The target is nuclear receptor 2C2-associated protein-like isoform X1 from Myida, possibly a single domain of it.

Target sequence: MFHTYRATYFAMMANSNSAQIFGTKISIDSSRIRVSSVLNKDVKQFGKKHLVDELEETCWNSDQGSPQWISVELESPTEVCEIDMQFQGGFVGRDCSLEGRLEPGTDWVKLQDFYPQDKNGVQTFQLEAVRQKLHALKIVFNTSTDFFGRITIYKLCLRGLHS

Starting minibinder sequence: MAALRKMSREDRRELLLEASDALQIAVQKAFKKIKKEASKSKNKGKAKRRAKRLLNFIRMLFSLAFKALQQEFERAEEEEEESSSSEEDQ

This is the structural model for those sequences.
């Protein structure tokens, strides 16, 4: 009886802890993306559309300066769970934060900090305990591994809970 | 790299920016050529996988080269700041 209760309780706690909700891909049209800057203002080569065009060789490349940022206006209010980003090593955000807009026209509210590794592979970031639907998400790169504050990203993917 | 210490801070920053921009441009040109050549292949599945491996390899080489270059510039910047601060205190 004691072993049965303990095992059941542990399984319930493990299920609660492992019941972290994994979202599905959020569709993002490039017209709903804004970026802080584009290298040499060359939107065709380095513009925001390359964050979501699903081409492996294209990227958004920011200009110099800090902070750099990406904002995404969601098509409908969505609980965002995960963010995938693929940086170019050397041009990776260091001290980064996520901000959300809970209602249209309101100020950005800080959600959390995150700290990417300086590597080329896709990195996945969990939105901790954010159980609210967002109208918009902003990803802020306050510092970069690049001396001049530049950020290079090949891919951005959001996953969330749809209604 | 000893020449970096003799350059002014502004000249070092300009050189680093110019060198890294040139590397970035060269990498982007290589990516375009790799993808263009892959699209011409009769076996597109195999060519796409080979192109992806080559893109990833080039990204790794770029990352290593850039980090090494920037570390040398950052070292030179730190040495200059220490020297200037010591001179002001004296």
């Amino acid at each position: 009886m004691f072993h049965t209760y303990r095992a059941t309780y542990f399984a319930m706690m493990a299920n609660s802890n492992s019941a972290q909700i994994f979202g599905t891909k959020i569709s993002i049209d490039s017209s709903r993306i804004r970026v802080s800057s584009v290298l040499n203002k060359d939107v065709k080569q380095f513009g925001k559309k390359h964050l979501v065009d699903e081409l492996e060789e294209t990227c958004w490349n920011s200009d110099q300066g800090s902070p750099q940022w990406i904002s995404v206006e969601l098509e409908s209010p969505t609980e965002v769970c995960e963010i995938d980003m693929q940086f170019q090593g050397g041009f990776v955000g260091r001290d980064c934060s996520l901000e959300g807009r809970l209602e249209p026209g309101t100020d950005w509210v800080k959600l959390q900090d995150f700290y990417p590794q300086d590597k080329n592979g896709v990195q996945t970031f969990q939105l901790e305990a954010v159980r609210q639907k967002l109208h918009a998400l902003k990803i802020v790169f306050n510092t970069s591994t690049d001396f001049f504050g530049r950020i290079t990203i090949y891919k951005l993917c959001l996953r969330g809970l749809h209604s | 790299m000893a020449a970096l210490r003799k350059m002014s801070r502004e000249d070092r920053r300009e050189l680093l920016l110019e060198a890294s921009d040139a590397l970035q441009i060269a990498v982007q040109k290589a990516f375009k050529k790799i993808k263009k050549e892959a699209s011409k292949s009769k076996n597109k599945g195999k060519a796409k996988r080979r192109a992806k491996r080559l893109l990833n390899f080039i990204r790794m080489l770029f990352s290593l080269a850039f980090k090494a270059l920037q570390q040398e510039f950052e070292r030179a910047e730190e040495e200059e700041e220490e020297s200037s601060s010591s001179e002001e205190d004296q």

All structures and outcomes described here were predicted by computation; none was measured.

The first trial assessed L16→F + R59→W + M60→N + Q70→K, and this variant was predicted to bind far less strongly than the template, the best design so far. In the template, binder R59 on helix 3 hydrogen-bonded to the backbone of target E56 and lay against N120 and Y154. Binder L16 on helix 2 touched target F147 and F148, and binder Q70 bonded to the neighboring backbone. The variant could not be placed reliably, so the responsible change was unclear.

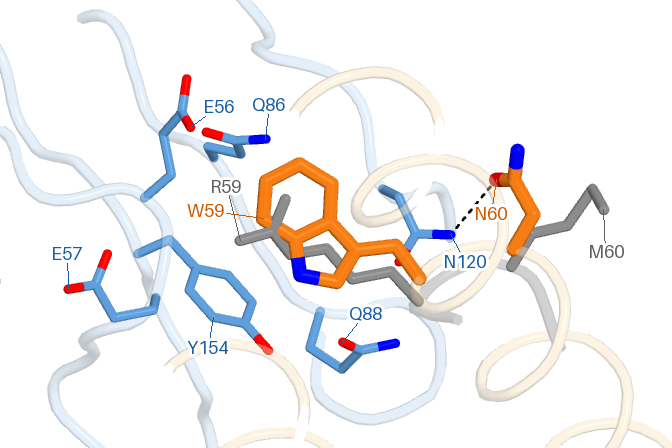
R59→W and M60→N near target E56, N120 and Y154, with old side chains gray, new ones orange and target residues blue. The close-ups each come from a single predicted structure, whose polar contacts are dashed; the text counts only contacts that most of the models share.

For this binder, Q28→F + L55→T + R59→H was predicted to hinder binding greatly. Binder F28 lost glutamine's contact with target F46, and T55 no longer rested on target E56 and E57. Binder H59 stayed against target N120 and Y154 but gave up the bond to E56, probably for lack of reach.

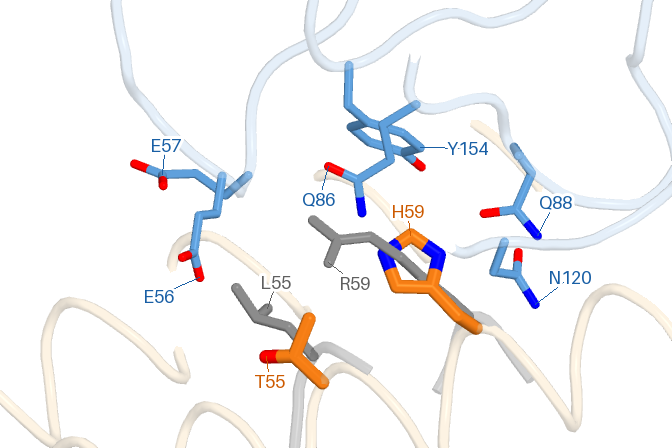
R59→H and L55→T beside target E56, E57, N120 and Y154.

The predicted affinity of L17→R + S20→F + F31→I + F62→Y was severely compromised. Binder R17 added a hydrogen bond to target Q64, and I31 still touched target E57 and Y154. However, binder F20 could not reproduce serine's hydrogen bond to target R150, and Y62 left target F91, only grazing Q88.

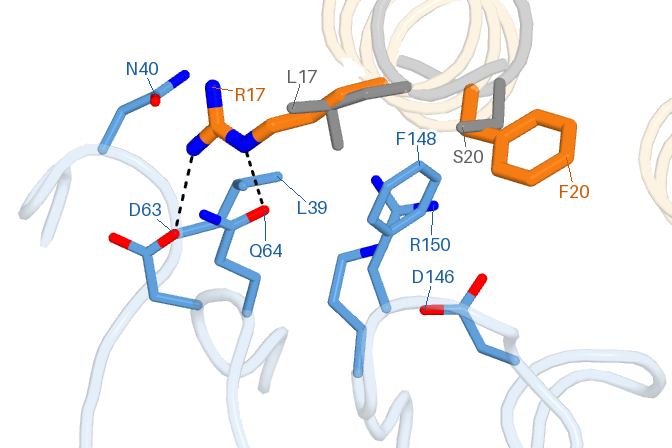
L17→R and S20→F near target Q64, F148 and R150.

Following L17→E + Q24→Y + F62→Y, computed affinity fell sharply relative to the template. Binder E17 bonded to target Q64, Y24 spread over target F46, C59 and N61, and Y62 retained its neighbors. Binder L55 slipped off target E56, but the contacts hardly explained so large a decline.

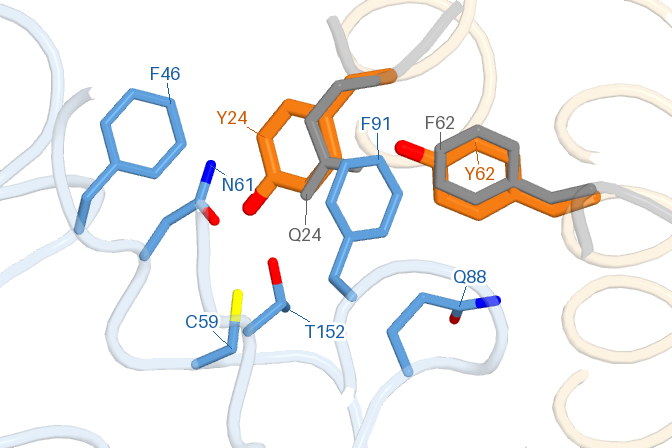
Q24→Y and F62→Y with target F46, N61, Q88 and F91.

As modelled, S20→Q + K32→H + R59→Y + M60→Y was a heavy loss for binding. The replaced binder residues had supplied hydrogen bonds to the target: S20 to R150, K32 to Q45 and R59 to the E56 backbone. No dependable arrangement of the complex emerged, leaving the fate of each bond unknown.

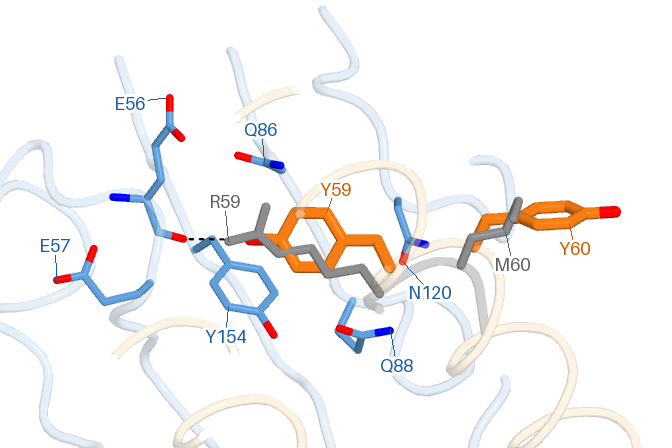
R59→Y and M60→Y near target E56, Q88 and N120.

Placed in the template, K32→Y + K52→I + F66→Y appeared unfavorable to predicted binding. Binder Y32 lost the bond to target Q45, and uncharged I52 touched target E56 without lysine's salt bridge. Binder Y66 exchanged packing against target G90 and D146 for a hydrogen bond to D146. That new bond apparently did not repay the losses.

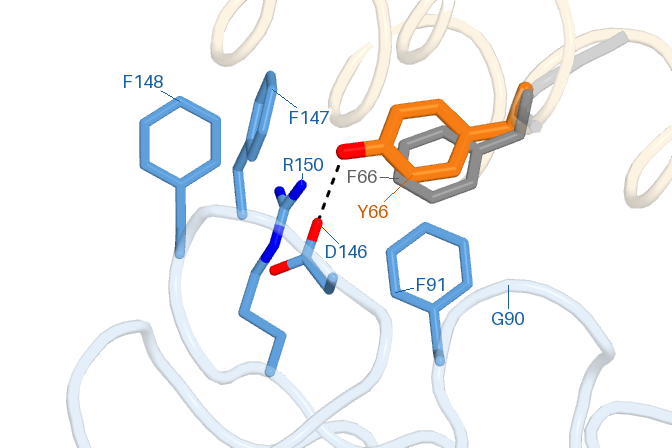
F66→Y beside target G90, F91 and D146.

When S20→D + D21→W + K32→H + E77→M was assessed, the variant was expected to bind much more weakly than the template. Binder W21 abandoned the salt bridge to target R150 and lay against L39, N40 and F46. Binder D20 took over the bridge, but its negative charge sat near target D146, a likely source of repulsion. Binder H32 lost target Q45, while position 77 stayed off the interface.

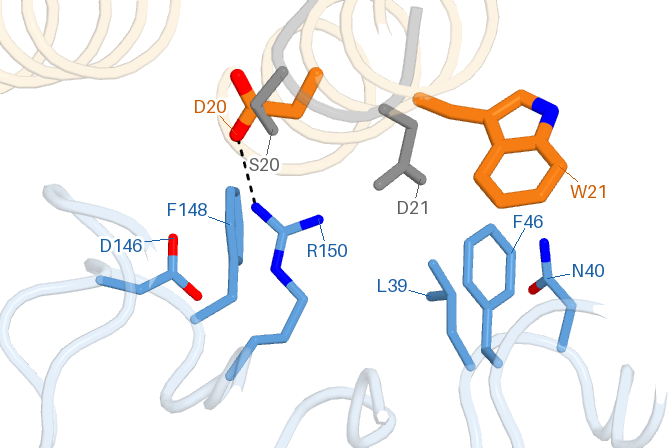
D21→W and S20→D among target L39, F46, D146 and R150.

The combination Q24→S + K35→H + S63→F + K67→H hindered predicted binding. Binder S24 remained marginal to the interface, while F63 extended serine's contact with target G89 to G90 and D118. Binder H35 kept only a hydrogen bond and packing with target E57, and H67 lost target D118 altogether. Histidine, shorter than lysine and usually neutral, replaced neither salt bridge.

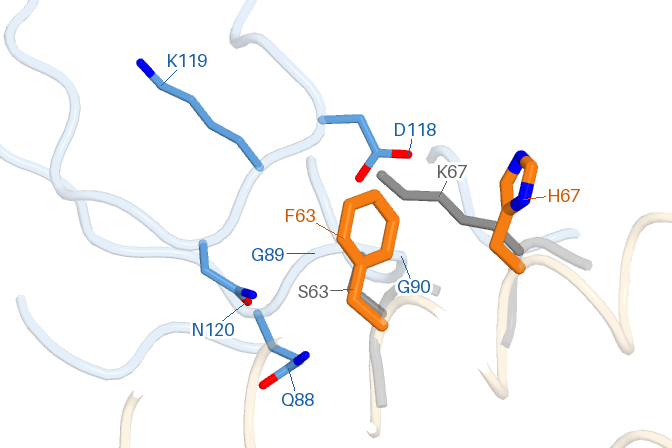
S63→F and K67→H near target G89, G90 and D118.

For R13→K + R59→E + Q70→M, modelled affinity was badly compromised. No trustworthy complex was obtained. Glutamate at binder position 59 would bring negative charge toward target E56 and E57, and methionine could not supply binder Q70's hydrogen bonds to the backbone of target T145 and F147. Both were plausible liabilities, though neither was isolated.

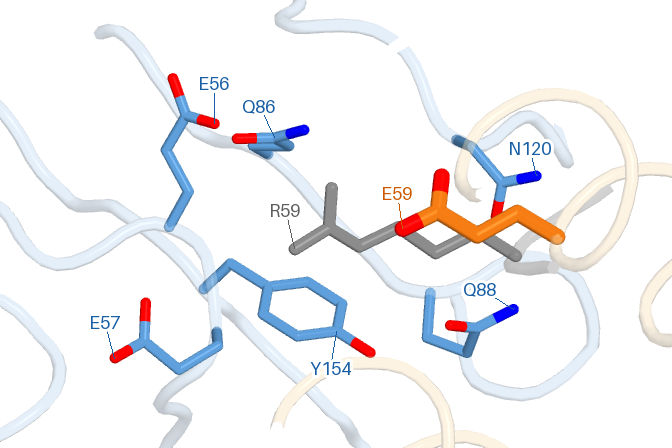
R59→E near target E56, E57 and Y154.

With the template as reference, predicted affinity after L16→Y + Q28→H + K35→A increased. Binder H28 kept target F46 and added C59, and unchanged Q24 now touched target F91 and bonded to N61 and T152. Meanwhile binder Y16 kept target F148 but lost F147, and A35 touched target E57 without a salt bridge, which was evidently dispensable. A better fit along helix 2 may have been responsible. All three changes entered the template.

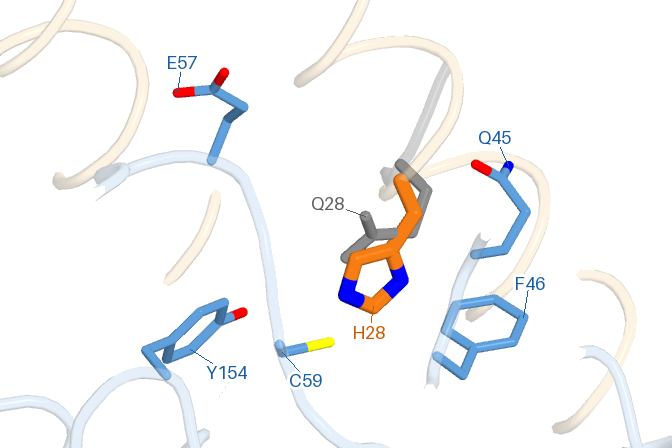
Q28→H beside target Q45, F46 and C59.

Judged by the prediction, Q24→I + H28→Q + F62→H + Q70→K made little difference to binding. Binder I24 traded hydrogen bonds for nonpolar contact with target L39, F46 and F91, and Q28 bonded to the backbone of target E57. Binder H62 preserved phenylalanine's contacts, while K70 kept the bond to target T145 but lost that to F147. Gains and losses may have cancelled, and the template was retained.

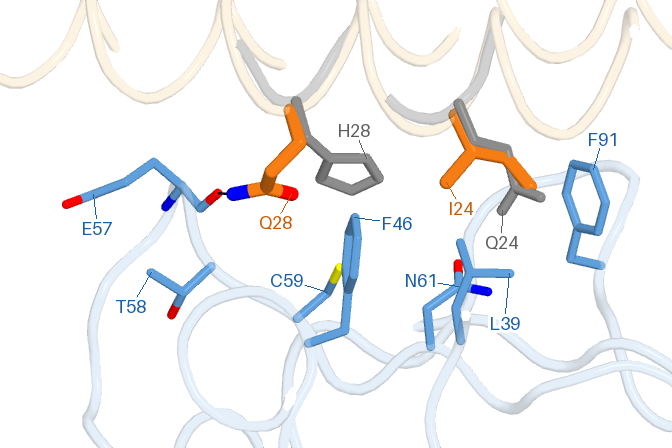
H28→Q and Q24→I with target L39, F46, E57 and F91.

It seemed that R59→H + F73→D + E74→Q, introduced into the template, was highly unfavorable to modelled binding. The binder shifted, with H59 moving from target E56, N120 and Y154 to G89 and D118, and binder K52 losing its salt bridge. Binder D73 lacked the ring that had met target F147 and F148, and Q74 made no lasting contact. Helix 3 appeared to have lost support at both ends of the site.

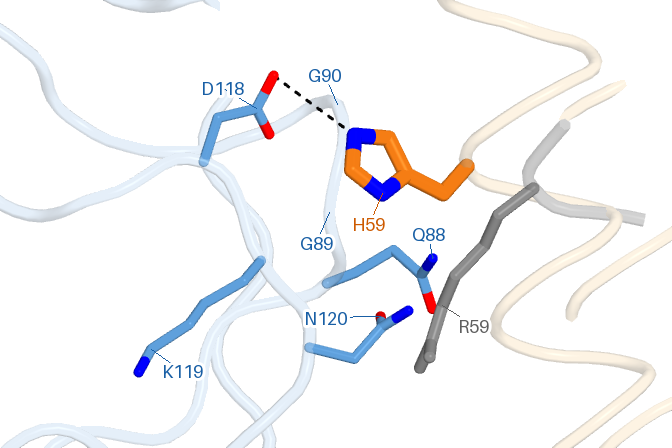
R59→H near target G89, D118 and N120, with the old binder superimposed on the new pose.

The variant F31→R + L55→I + S63→A was assessed next and predicted to bind about as strongly as the template. Binder R31 kept phenylalanine's packing on target E57 and Y154 while adding hydrogen bonds to the former's backbone and to the latter. Binder I55 drew away from target E56 and E57, possibly offsetting this, and small A63 still fitted against target G89. None of these changes was adopted.

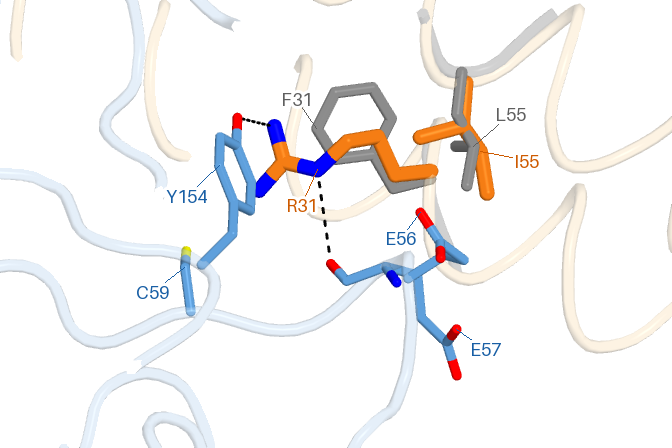
F31→R and L55→I beside target E56, E57 and Y154.

In this binder, S20→T + Q24→I + F31→R + A47→G helped predicted binding. Binder T20 preserved the hydrogen bond to target R150, and I24 replaced polar bonds with packing on target L39, F91 and R150. Binder R31 again combined packing with hydrogen bonds at target E57 and Y154, while G47 lay outside the interface. Nearby, binder I25 met target F46, and H28 bonded to target Q45. Since I24 and R31 had each appeared in a neutral trial, neither could be credited alone. All four changes were carried forward.

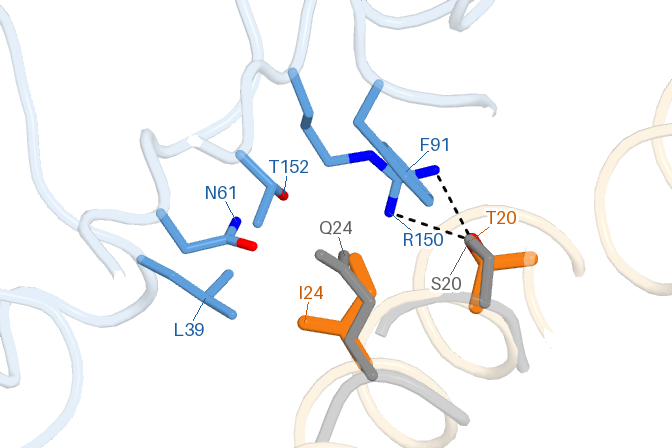
Q24→I and S20→T near target L39, F91 and R150.

Expected affinity for S8→T + R13→D + Q70→R was compromised. Binder T8 lay in a loop clear of the target. The short D13 lost arginine's contact with target F147, and R70 lost glutamine's bond to the F147 backbone and its packing on D146. Binder F73 also left target F148, suggesting looser coverage of this aromatic pair.

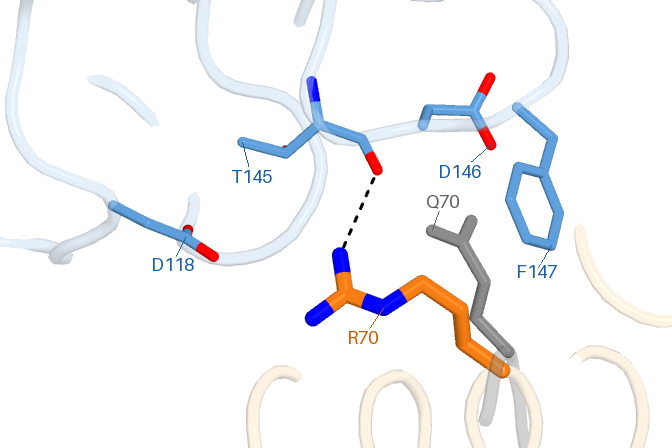
Q70→R beside target T145, D146 and F147.

After R13→D + M60→E + Q70→R, computed affinity decreased against the template. Binder E60 gained a hydrogen bond to target N120, but D13 and R70 repeated their losses, and R70 now approached the like charge of target R94. The recurrence implicated the shared pair of changes without distinguishing between them.

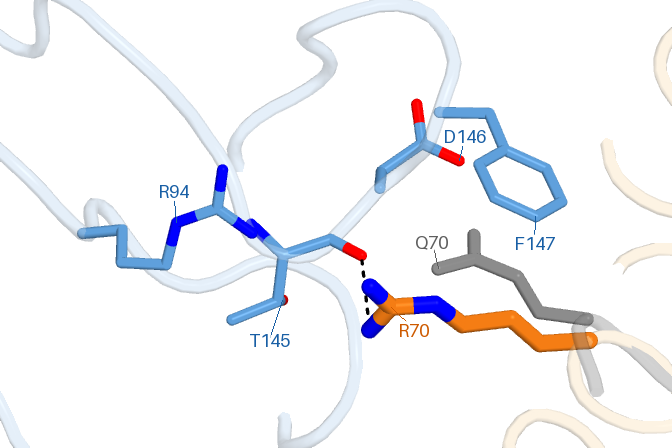
Q70→R near target R94, T145 and F147.

On the model's evidence, I24→Y + R59→H + S63→Y + Q70→H was a major loss for binding. Binder Y24 bonded to target N61 and T152 but left L39 and R150, and Y63 reached the backbone of target D118. Binder H59 gained a bond to target Y154 but lost that to E56, and H70 lost the backbone bonds to target T145 and F147. The new bonds seemed poor substitutes for the old.

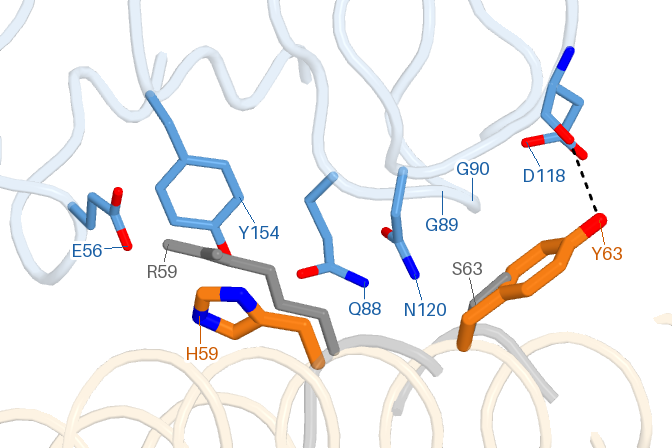
R59→H and S63→Y among target E56, G89, D118 and Y154.

Set into the template, I24→F + I25→M + M60→F + K67→L appeared strongly unfavorable to predicted binding. Binder F24 moved off target F91 and R150 toward F46, C59 and N61. Binder M25 still touched target F46, and F60 only brushed target N120, but nonpolar L67 forfeited the salt bridge and backbone bond to target D118. That loss, or a poorly fitting ring at position 24, could have contributed.

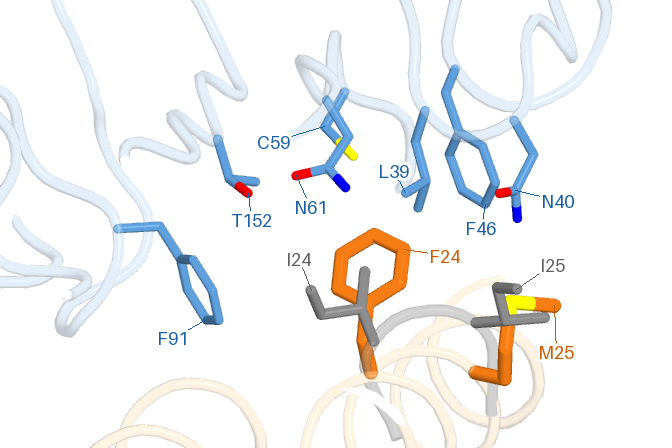
I24→F and I25→M near target L39, F46 and F91.

The best design overall carried L16→Y + S20→T + Q24→I + Q28→H + F31→R + K35→A + A47→G. It was predicted to bind better than the starting design, with a confidently modelled interface.

Final sequence: MAALRKMSREDRRELYLEATDALIIAVHKARKKIAKEASKSKNKGKGKRRAKRLLNFIRMLFSLAFKALQQEFERAEEEEEESSSSEEDQ

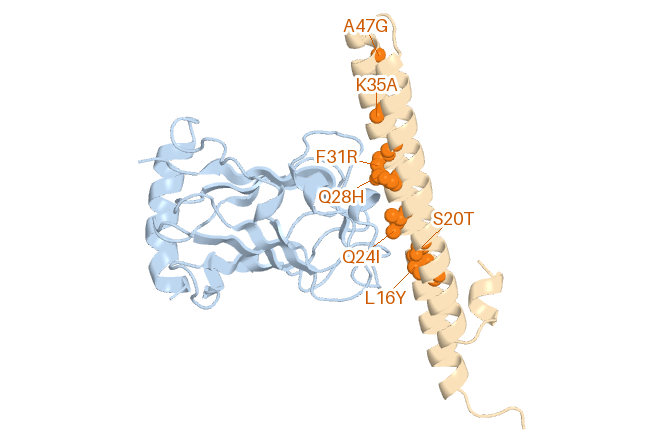
The final complex, with the target pale blue, the binder pale orange and side chains that differ from the start as orange spheres.

Because changes always came in groups, the preferences at single positions remained inferences. On binder helix 3, the predictions favored arginine at 59, reaching the backbone of target E56 and lying against N120 and Y154; every variant that replaced it fared far worse. They also favored lysines at 52 and 67, opposite target E56 and D118, and a small residue at 63, against target G89. Binder F62 and F66 covered target F91, and F73 met target F147 and F148. Glutamine at 70 suited the backbone of that loop, although lysine there and histidine at 62 were tolerated in one combination.

On binder helix 2, the predictions favored R13, Y16 and L17 around target F148, with a small hydroxyl side chain at 20 and aspartate at 21 for target R150. Isoleucine at 24 fitted target L39 and F91, H28 and K32 served target Q45, and arginine at 31 offered both packing and hydrogen bonds to target E57 and Y154. The predictions argued against aromatic rings at binder positions 20, 24 and 63, tyrosine at 62, acid at 20, and D13 paired with R70. New contacts generally failed to compensate when the polar links to target E56, D118 or R150 were given up.